# Designing a minibinder against a WXG100 family protein

The target, a WXG100 family type VII secretion target from Bacillota: MSFYIKVDHSKFDATASEIESYITKFKKNMSSADKEVTSLRSSWDGNDYNQFQNQWQKVSGADSTSQQMIKSLENYAKFLRYSSSQYKEAQTKAVNKANSL

The starting binder, 94 residues long: SALEQLEAFAFAIAADLSDDEDDDVYEEVRELIEELFEVLEKAESPEDLEEKFEEVFERYAEDASSDEAYEAIELIAELFGSGFFYIIYILSQS

Here is the predicted structure of the unmutated complex.
Amino acid sequence: MSFYIKVDHSKFDATASEIESYITKFKKNMSSADKEVTSLRSSWDGNDYNQFQNQWQKVSGADSTSQQMIKSLENYAKFLRYSSSQYKEAQTKAVNKANSL
Amino acid sequence: SALEQLEAFAFAIAADLSDDEDDDVYEEVRELIEELFEVLEKAESPEDLEEKFEEVFERYAEDASSDEAYEAIELIAELFGSGFFYIIYILSQS
């Protein structure tokens, strides 16, 4: 009888779902934050605003730090879902083999 | 590791929001993120994280040394809230 270690694949899928939910929420919150930064233009000195806006673009813009974070989270969620599917496939093959005796 | 990468992103965003010079904004935001990770490490459950994080965010916003620091702290609270740190919490339990 081979040693069999059970892994809870539902935790991989559940974690992937939490990451995917956060990515959606983060994108919505980024849109709100972008509007807030834009609104500072009316109350801040123009040089102070331009400097802060330049810094904000490093966070929020194309190829930004936040876009890199989102991509890494997306890739990790895909990895978790792929890992879960590999466990399910291996488990199915083992059950099928046992049943064909 | 995914945990190390997420931590690095949090500090990278903090650095992005700060002036490169003699950087009170960076220092305040870095200290905020360090304290949030300390709260995370000591957390006994995810239910307590949201309340404790809100208390930390509120204190740093109240103590902000400039309008720029205040806005950076509020933007981090907006972007991350408890959701980002909850993801790090569940990854740390593996």
């Amino acid at each position: 009888m081979s040693f069999y270690i059970k892994v809870d694949h539902s935790k991989f899928d559940a974690t992937a779902s939490e990451i995917e939910s956060y990515i959606t929420k983060f994108k919505k919150n980024m849109s709100s934050a972008d509007k807030e930064v834009t609104s500072l233009r009316s109350s801040w000195d123009g040089n102070d605003y331009n400097q802060f806006q330049n810094q904000w673009q490093k966070v929020s813009g194309a190829d930004s730090t936040s876009q890199q974070m989102i991509k890494s989270l997306e890739n990790y969620a895909k990895f978790l879902r792929y890992s879960s599917s590999q466990y399910k496939e291996a488990q199915t093959k083992a059950v099928n083999k046992a049943n064909s005796l | 590791s995914a945990l190390e990468q997420l931590e690095a992103f949090a500090f990278a965003i903090a650095a992005d929001l700060s002036d490169d010079e003699d950087d009170d904004v960076y220092e305040e935001v870095r200290e905020l993120i360090e304290e949030l990770f300390e709260v995370l490490e000591k957390a006994e459950s995810p239910e307590d994280l949201e309340e404790k994080f809100e208390e930390v965010f509120e204190r740093y916003a109240e103590d902000a040394s400039s309008d720029e620091a205040y806005e950076a702290i509020e933007l981090i609270a907006e972007l991350f809230g408890s959701g980002f740190f909850y993801i790090i919490y569940i990854l740390s339990q593996s």

The site is a largely helical surface. Its hydrophobic residues include Y22, F26, M30, F52, W56, V59, M69 and Y76, with W44 in a loop and acidic groups at E18, E36 and D48. The binder meets it with helices 1, 4 and 5.

All structures and shifts in binding described here are computed predictions, not laboratory observations. Each variant is built on the best design so far, the incumbent, and compared with it.

## 1. D16E + D19V + L75W + F84L

This variant ranks far lower than the starting design. In that design, binder L75 sits among target A33, V37, F52 and W56, binder F84 lies against target Y22 and M69, and binder D16 hydrogen-bonds to target T65. The variant has no reliable bound structure. Tryptophan may crowd the pocket at 75 while leucine underfills the space at 84, but neither change is tested alone.

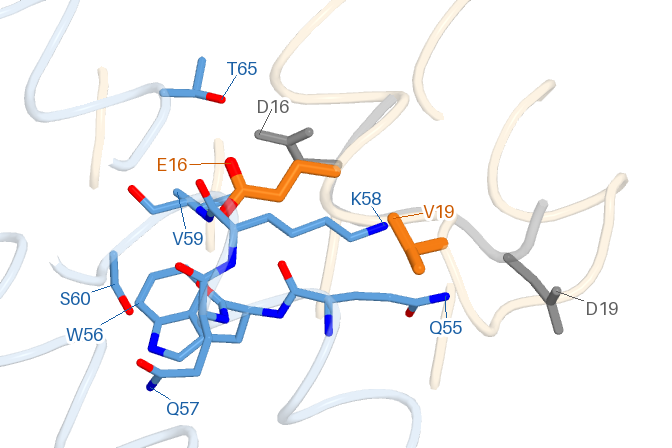
D16E and D19V laid onto the incumbent's pose near target Q55, K58, V59 and T65, with old side chains gray, new ones orange and target residues blue. In every panel, a dashed line is a polar contact in that particular model; some don't hold up in repeat predictions, and the text doesn't count them.

## 2. S18T + E78K + Y86D

The ranking hardly moves, so the starting design stays. Binder K78 keeps the backbone hydrogen bond to target N29, reaches S32 and A33, and forms a salt bridge with E36. Binder D86 loses the tyrosine's contact with target E18, while binder T18 only grazes target Q55, as serine does. A gain at 78 may be offset by a loss at 86.

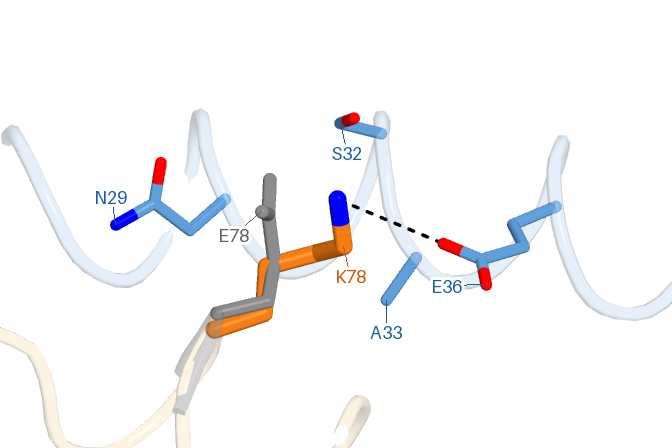
E78K beside target N29, S32, A33 and E36.

## 3. A12Y + L17S + L75E + L91V

Together these changes are expected to hurt badly. They remove leucines from three binder helices: L17 on target W56 and V59, L75 in its hydrophobic pocket, and L91 on target Y76. No dependable complex emerges. Burying a carboxylate at 75 would cost it its surrounding water, and the shorter residues probably cover less nonpolar surface.

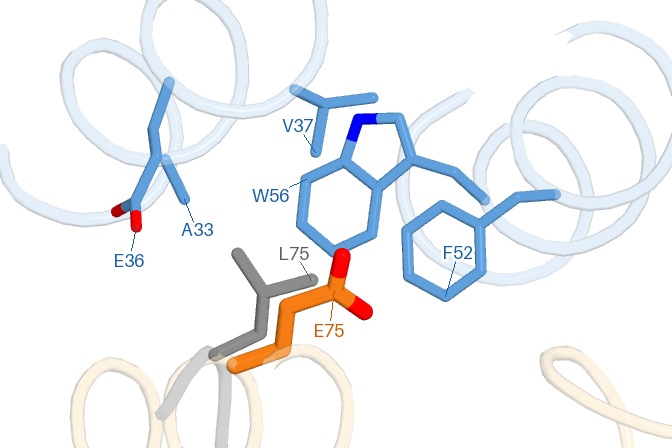
L75E overlaid on the incumbent's pose, with target A33, E36, V37, F52 and W56.

## 4. D16Q + D20T + E71A + S94L

This variant ranks higher and becomes the incumbent, carrying all four changes forward. Binder A71 removes a negative charge near target E36, keeps contact with W44 and trades L40 for F52. Binder L94 reaches target K11, F12 and L80, where serine has no lasting contact. Binder Q16 preserves the hydrogen bond to target T65, and binder T20 brushes target Q51 and Q55. Less repulsion and extra hydrophobic coverage are plausible reasons, though their shares cannot be separated.

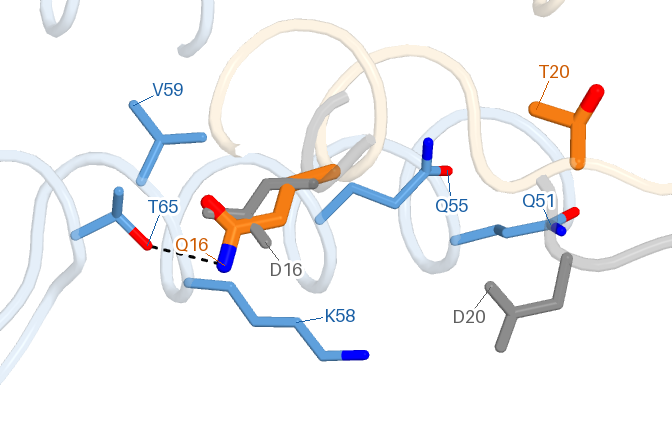
D16Q and D20T with target Q51, Q55, K58, V59 and T65.

## 5. Q5E + A12S + A71D + F80W

The result ranks far below the new incumbent. A71D returns an acid to the spot beside target W44 and F52, and F80W enlarges a ring that rests on target F26 and M69. Q5E charges the hydrogen-bond partner of target S72. The variant's placement is uncertain, so misplaced charge and crowding remain inferences.

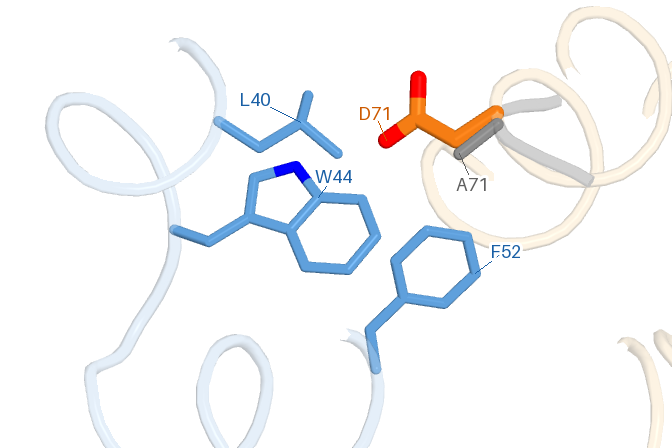
A71D overlaid on the incumbent's pose, with target L40, W44 and F52.

## 6. L6M + A72Q + F84Y

These changes are expected to hurt greatly. In the incumbent, binder L6 touches target L73, binder A72 skims target F52, and binder F84 meets target Y22 and M69. A longer side chain at 72 or a hydroxyl at 84 may not fit, but there is no trustworthy model of the new contacts.

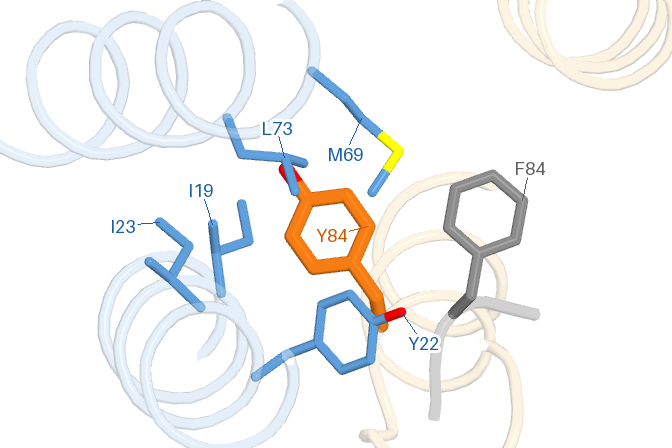
F84Y overlaid on the incumbent's pose, with target I19, Y22, I23, M69 and L73.

## 7. A12E + L75F + E78S + F80Y

This combination ranks much lower. E78S removes an acid near target E36, which in principle relieves repulsion. However, L75F puts a rigid ring beside target F52 and W56, and F80Y adds a polar group near target F26 and M69. The binder finds no convincing position, perhaps because disturbed packing outweighs any electrostatic relief.

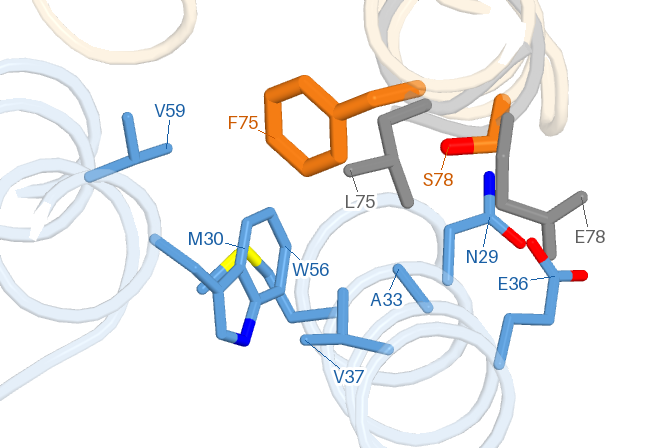
L75F and E78S overlaid on the incumbent's pose, near target N29, A33, E36, V37 and W56.

## 8. Q5R + L6I + F9M

The variant ranks far lower. Binder R5 loses the glutamine's hydrogen bond to target S72. Binder I6 still meets target L73, and binder M9 keeps target Q68, M69 and S72 while adding T65. These contacts do not readily explain so large a drop. A flexible methionine may reach the same neighbors as a flat ring without filling the space as well.

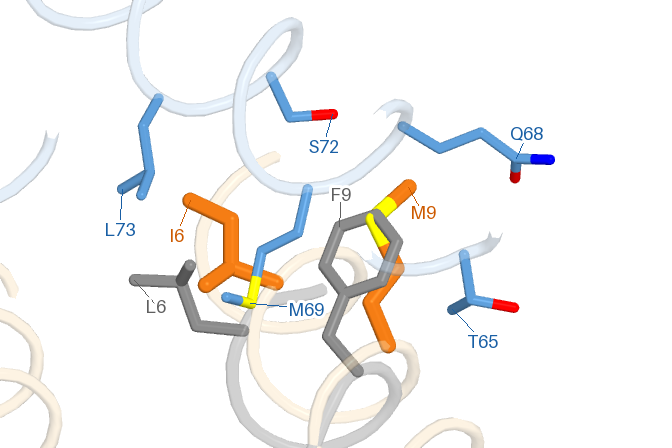
F9M and L6I against target T65, Q68, M69, S72 and L73.

## 9. L17N + A71R + L79E + L91Y

This set is expected to hurt severely. In the incumbent, binder L79 nestles against target F26, M30 and W56, a poor environment for a charge. L17N also puts a polar group by target W56 and V59, and A71R brings bulk and charge to target W44 and F52. No bound arrangement is credible, consistent with a disrupted hydrophobic face.

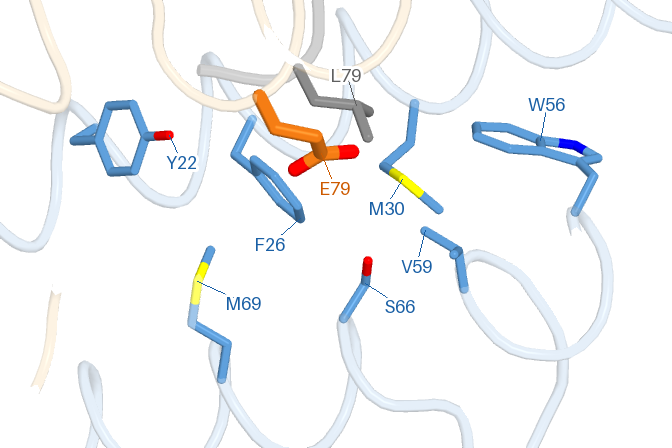
L79E overlaid on the incumbent's pose, among target Y22, F26, M30, W56 and M69.

## 10. F9N + Q16I + D19E + D63E

The design ranks far below the incumbent. F9N removes the ring lying across target Q68, M69 and S72, and isoleucine at binder 16 cannot offer a side-chain hydrogen bond to target T65. These seem likelier causes than the two conservative acid swaps, although the new complex is too uncertain to check.

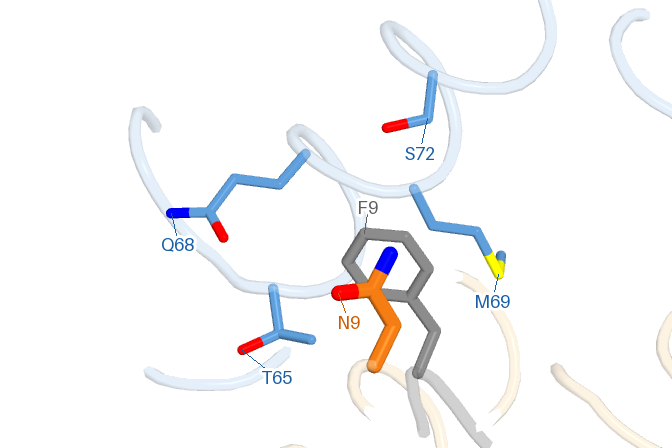
F9N with target T65, Q68, M69 and S72.

## 11. T20D + A71E + E78I + L91P

Here the changes are expected to hurt a great deal. T20D and A71E restore starting residues, including the acid near target E36. L91P replaces a leucine resting on target Y76 with proline, which lacks the backbone NH used in helical hydrogen bonds. A distorted helix 5 could help explain why no clear binding mode appears.

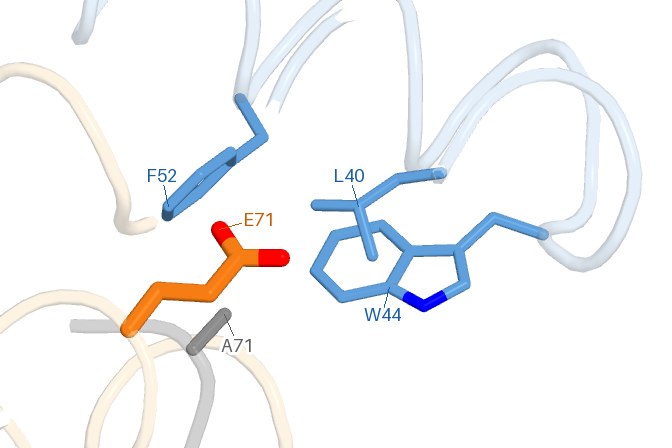
A71E overlaid on the incumbent's pose, with target L40, W44 and F52.

## 12. Q16M + A71V + L79F

A much lower ranking follows. Binder 16 gives up the amide that bonds to target T65, binder 71 gains a branch beside target W44, and binder 79 gains a ring beside target F26 and W56. With no settled complex, poor fit is only an inference, but nonpolar character alone appears insufficient.

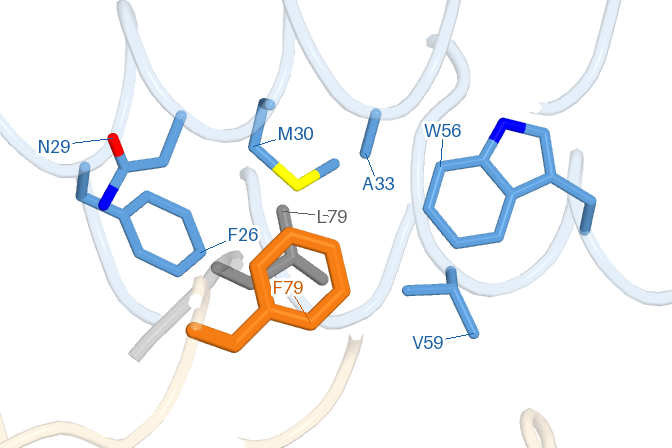
L79F with target F26, N29, M30, A33, W56 and V59.

## 13. Q5L + I13L + Q16F

This trio is expected to hurt sharply. It removes the binder glutamines that hydrogen-bond to target S72 and T65, and shifts the branching of binder I13, which lies on target V59 and T65. The variant cannot be placed reliably. Helix 1 may depend on those polar contacts to align its hydrophobic face.

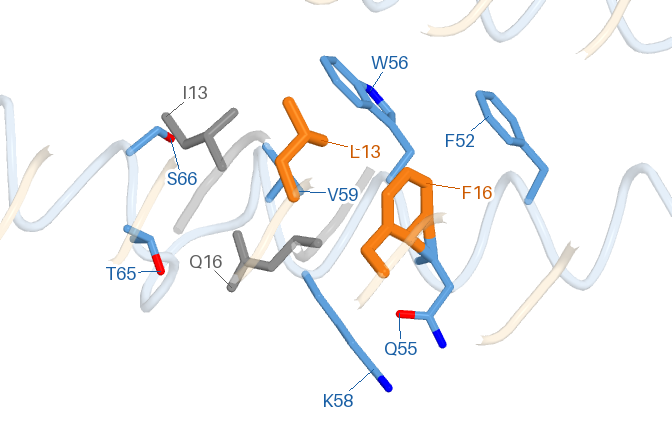
Q16F and I13L near target Q55, W56, K58, V59 and T65.

## 14. L6F + L17Q + L75M + F84Q

The incumbent ranks far higher than this variant. Glutamines replace binder L17, on target W56 and V59, and binder F84, on target Y22 and M69, while the leucines at binder 6 and 75 change shape. The new contacts are unresolved, but burying amides without hydrogen-bond partners would be costly.

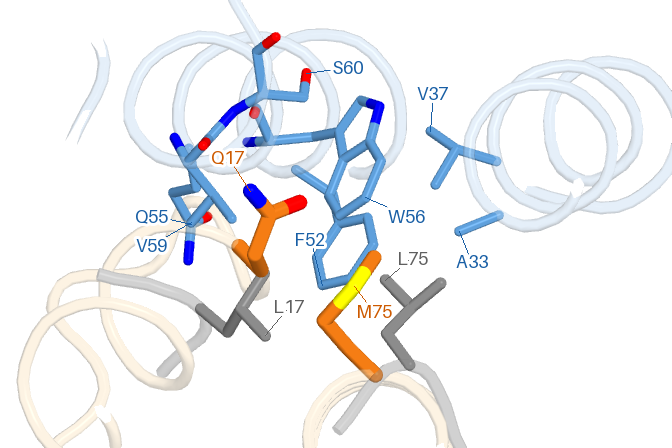
L75M and L17Q overlaid on the incumbent's pose, near target A33, V37, F52, W56 and V59.

## 15. L17K + E78N + L79I

These changes rank the design much lower. Binder L17 and L79 both contact target W56 in the incumbent. Lysine brings a charge to that patch, and isoleucine moves a branch closer to the backbone. Either could spoil the packing, though no well-defined complex is available to show it.

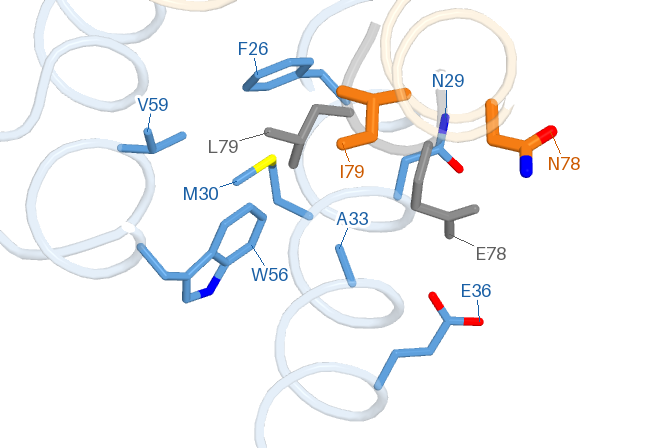
L79I and E78N near target F26, N29, M30, E36 and W56.

## 16. V39A + E78K + L91I

The combination is expected to help, and all three changes pass into the new incumbent. Binder K78 replaces repulsion from target E36 with a salt bridge, hydrogen-bonds to S32 and retains the backbone bond to N29. Binder I91 keeps target Y76 and adds I19. Binder 39 has no stable target contact before or after.

The same salt bridge appears in variant 2 without a net gain, which suggests that the accompanying changes matter too.

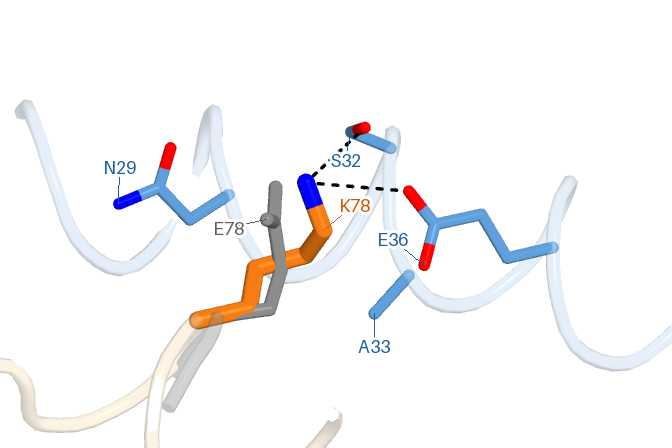
E78K with target N29, S32, A33 and E36.

## 17. L75M + F84H + Y86H

This variant ranks lower, and the incumbent stays. Binder M75 keeps the leucine's neighbors and adds target E36. Binder H84 gains a hydrogen bond to target Y22, but binder L79 loses its backbone bond to that residue, and binder H86 scarcely reaches target E18. The smaller, more polar rings may cover this surface less well, despite the new bond.

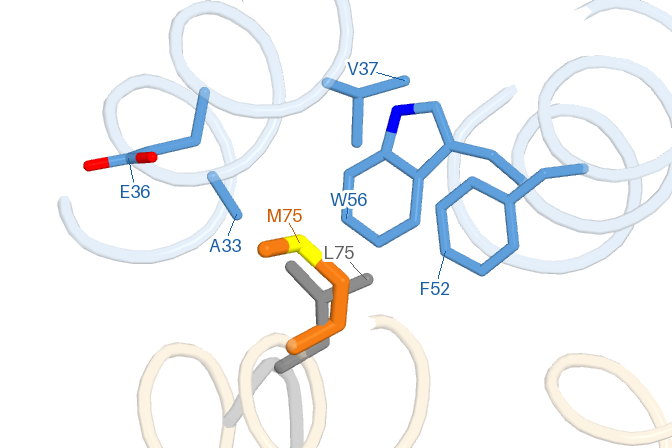
L75M among target A33, E36, V37, F52 and W56.

## 18. I13F + K78Y + G83V

These changes are expected to hurt heavily and are not kept. Binder Y78 still lies against target N29, S32 and A33, but loses the lysine's hydrogen bonds and its salt bridge to E36. Binder F13 loses target T65, while binder V83 now presses on target Y22 and K25. Hydrogen bonds to target S72 and Y22 also vanish, suggesting that the added bulk shifts the binder.

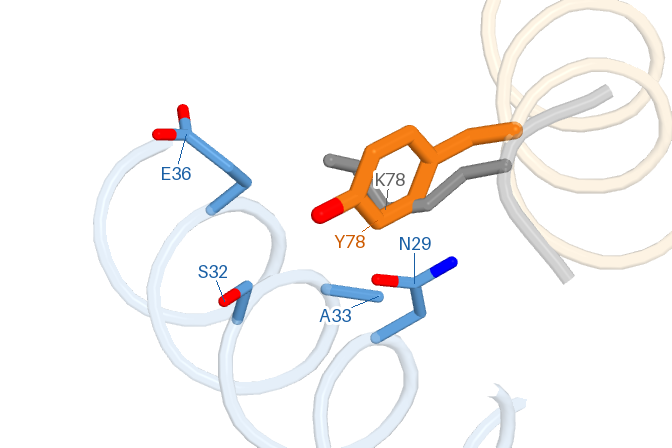
K78Y beside target N29, S32, A33 and E36.

## The resulting design and what the target wants

The best design is variant 16, which ranks higher than the start and carries D16Q + D20T + V39A + E71A + E78K + L91I + S94L.

Its sequence: SALEQLEAFAFAIAAQLSDTEDDDVYEEVRELIEELFEALEKAESPEDLEEKFEEVFERYAEDASSDEAYAAIELIAKLFGSGFFYIIYIISQL

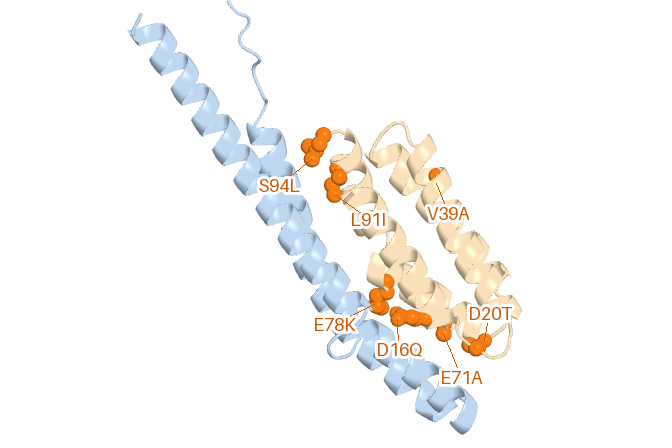
The final complex, with the target pale blue, the binder pale orange and side chains that differ from the start as orange spheres.

The final interface is predicted with confidence, and its hydrophobic center is unchanged from the start. The predictions favor leucines at binder 17, 75 and 79 around target W56, phenylalanines at binder 9, 80 and 84 around target M69, and isoleucine at binder 13 against target V59. Because changes come in groups, the evidence supports this pattern more firmly than any single position.

Around that center, the predictions favor glutamines at binder 5 and 16 to hydrogen-bond with target S72 and T65, and tyrosine at binder 86 against target E18. Near target E36, they prefer a small neutral residue at binder 71 and a lysine at binder 78. At the binder's C-terminus, aliphatic residues extend the coverage: I91 over target I19 and Y76, and L94 over target K11, F12, T15 and L80.

The predictions argue against charged or polar groups in the hydrophobic center, larger rings at closely fitted positions, acids facing target E36, and proline in helix 5. They favor keeping the center's shape while matching charge and adding contact at its edges.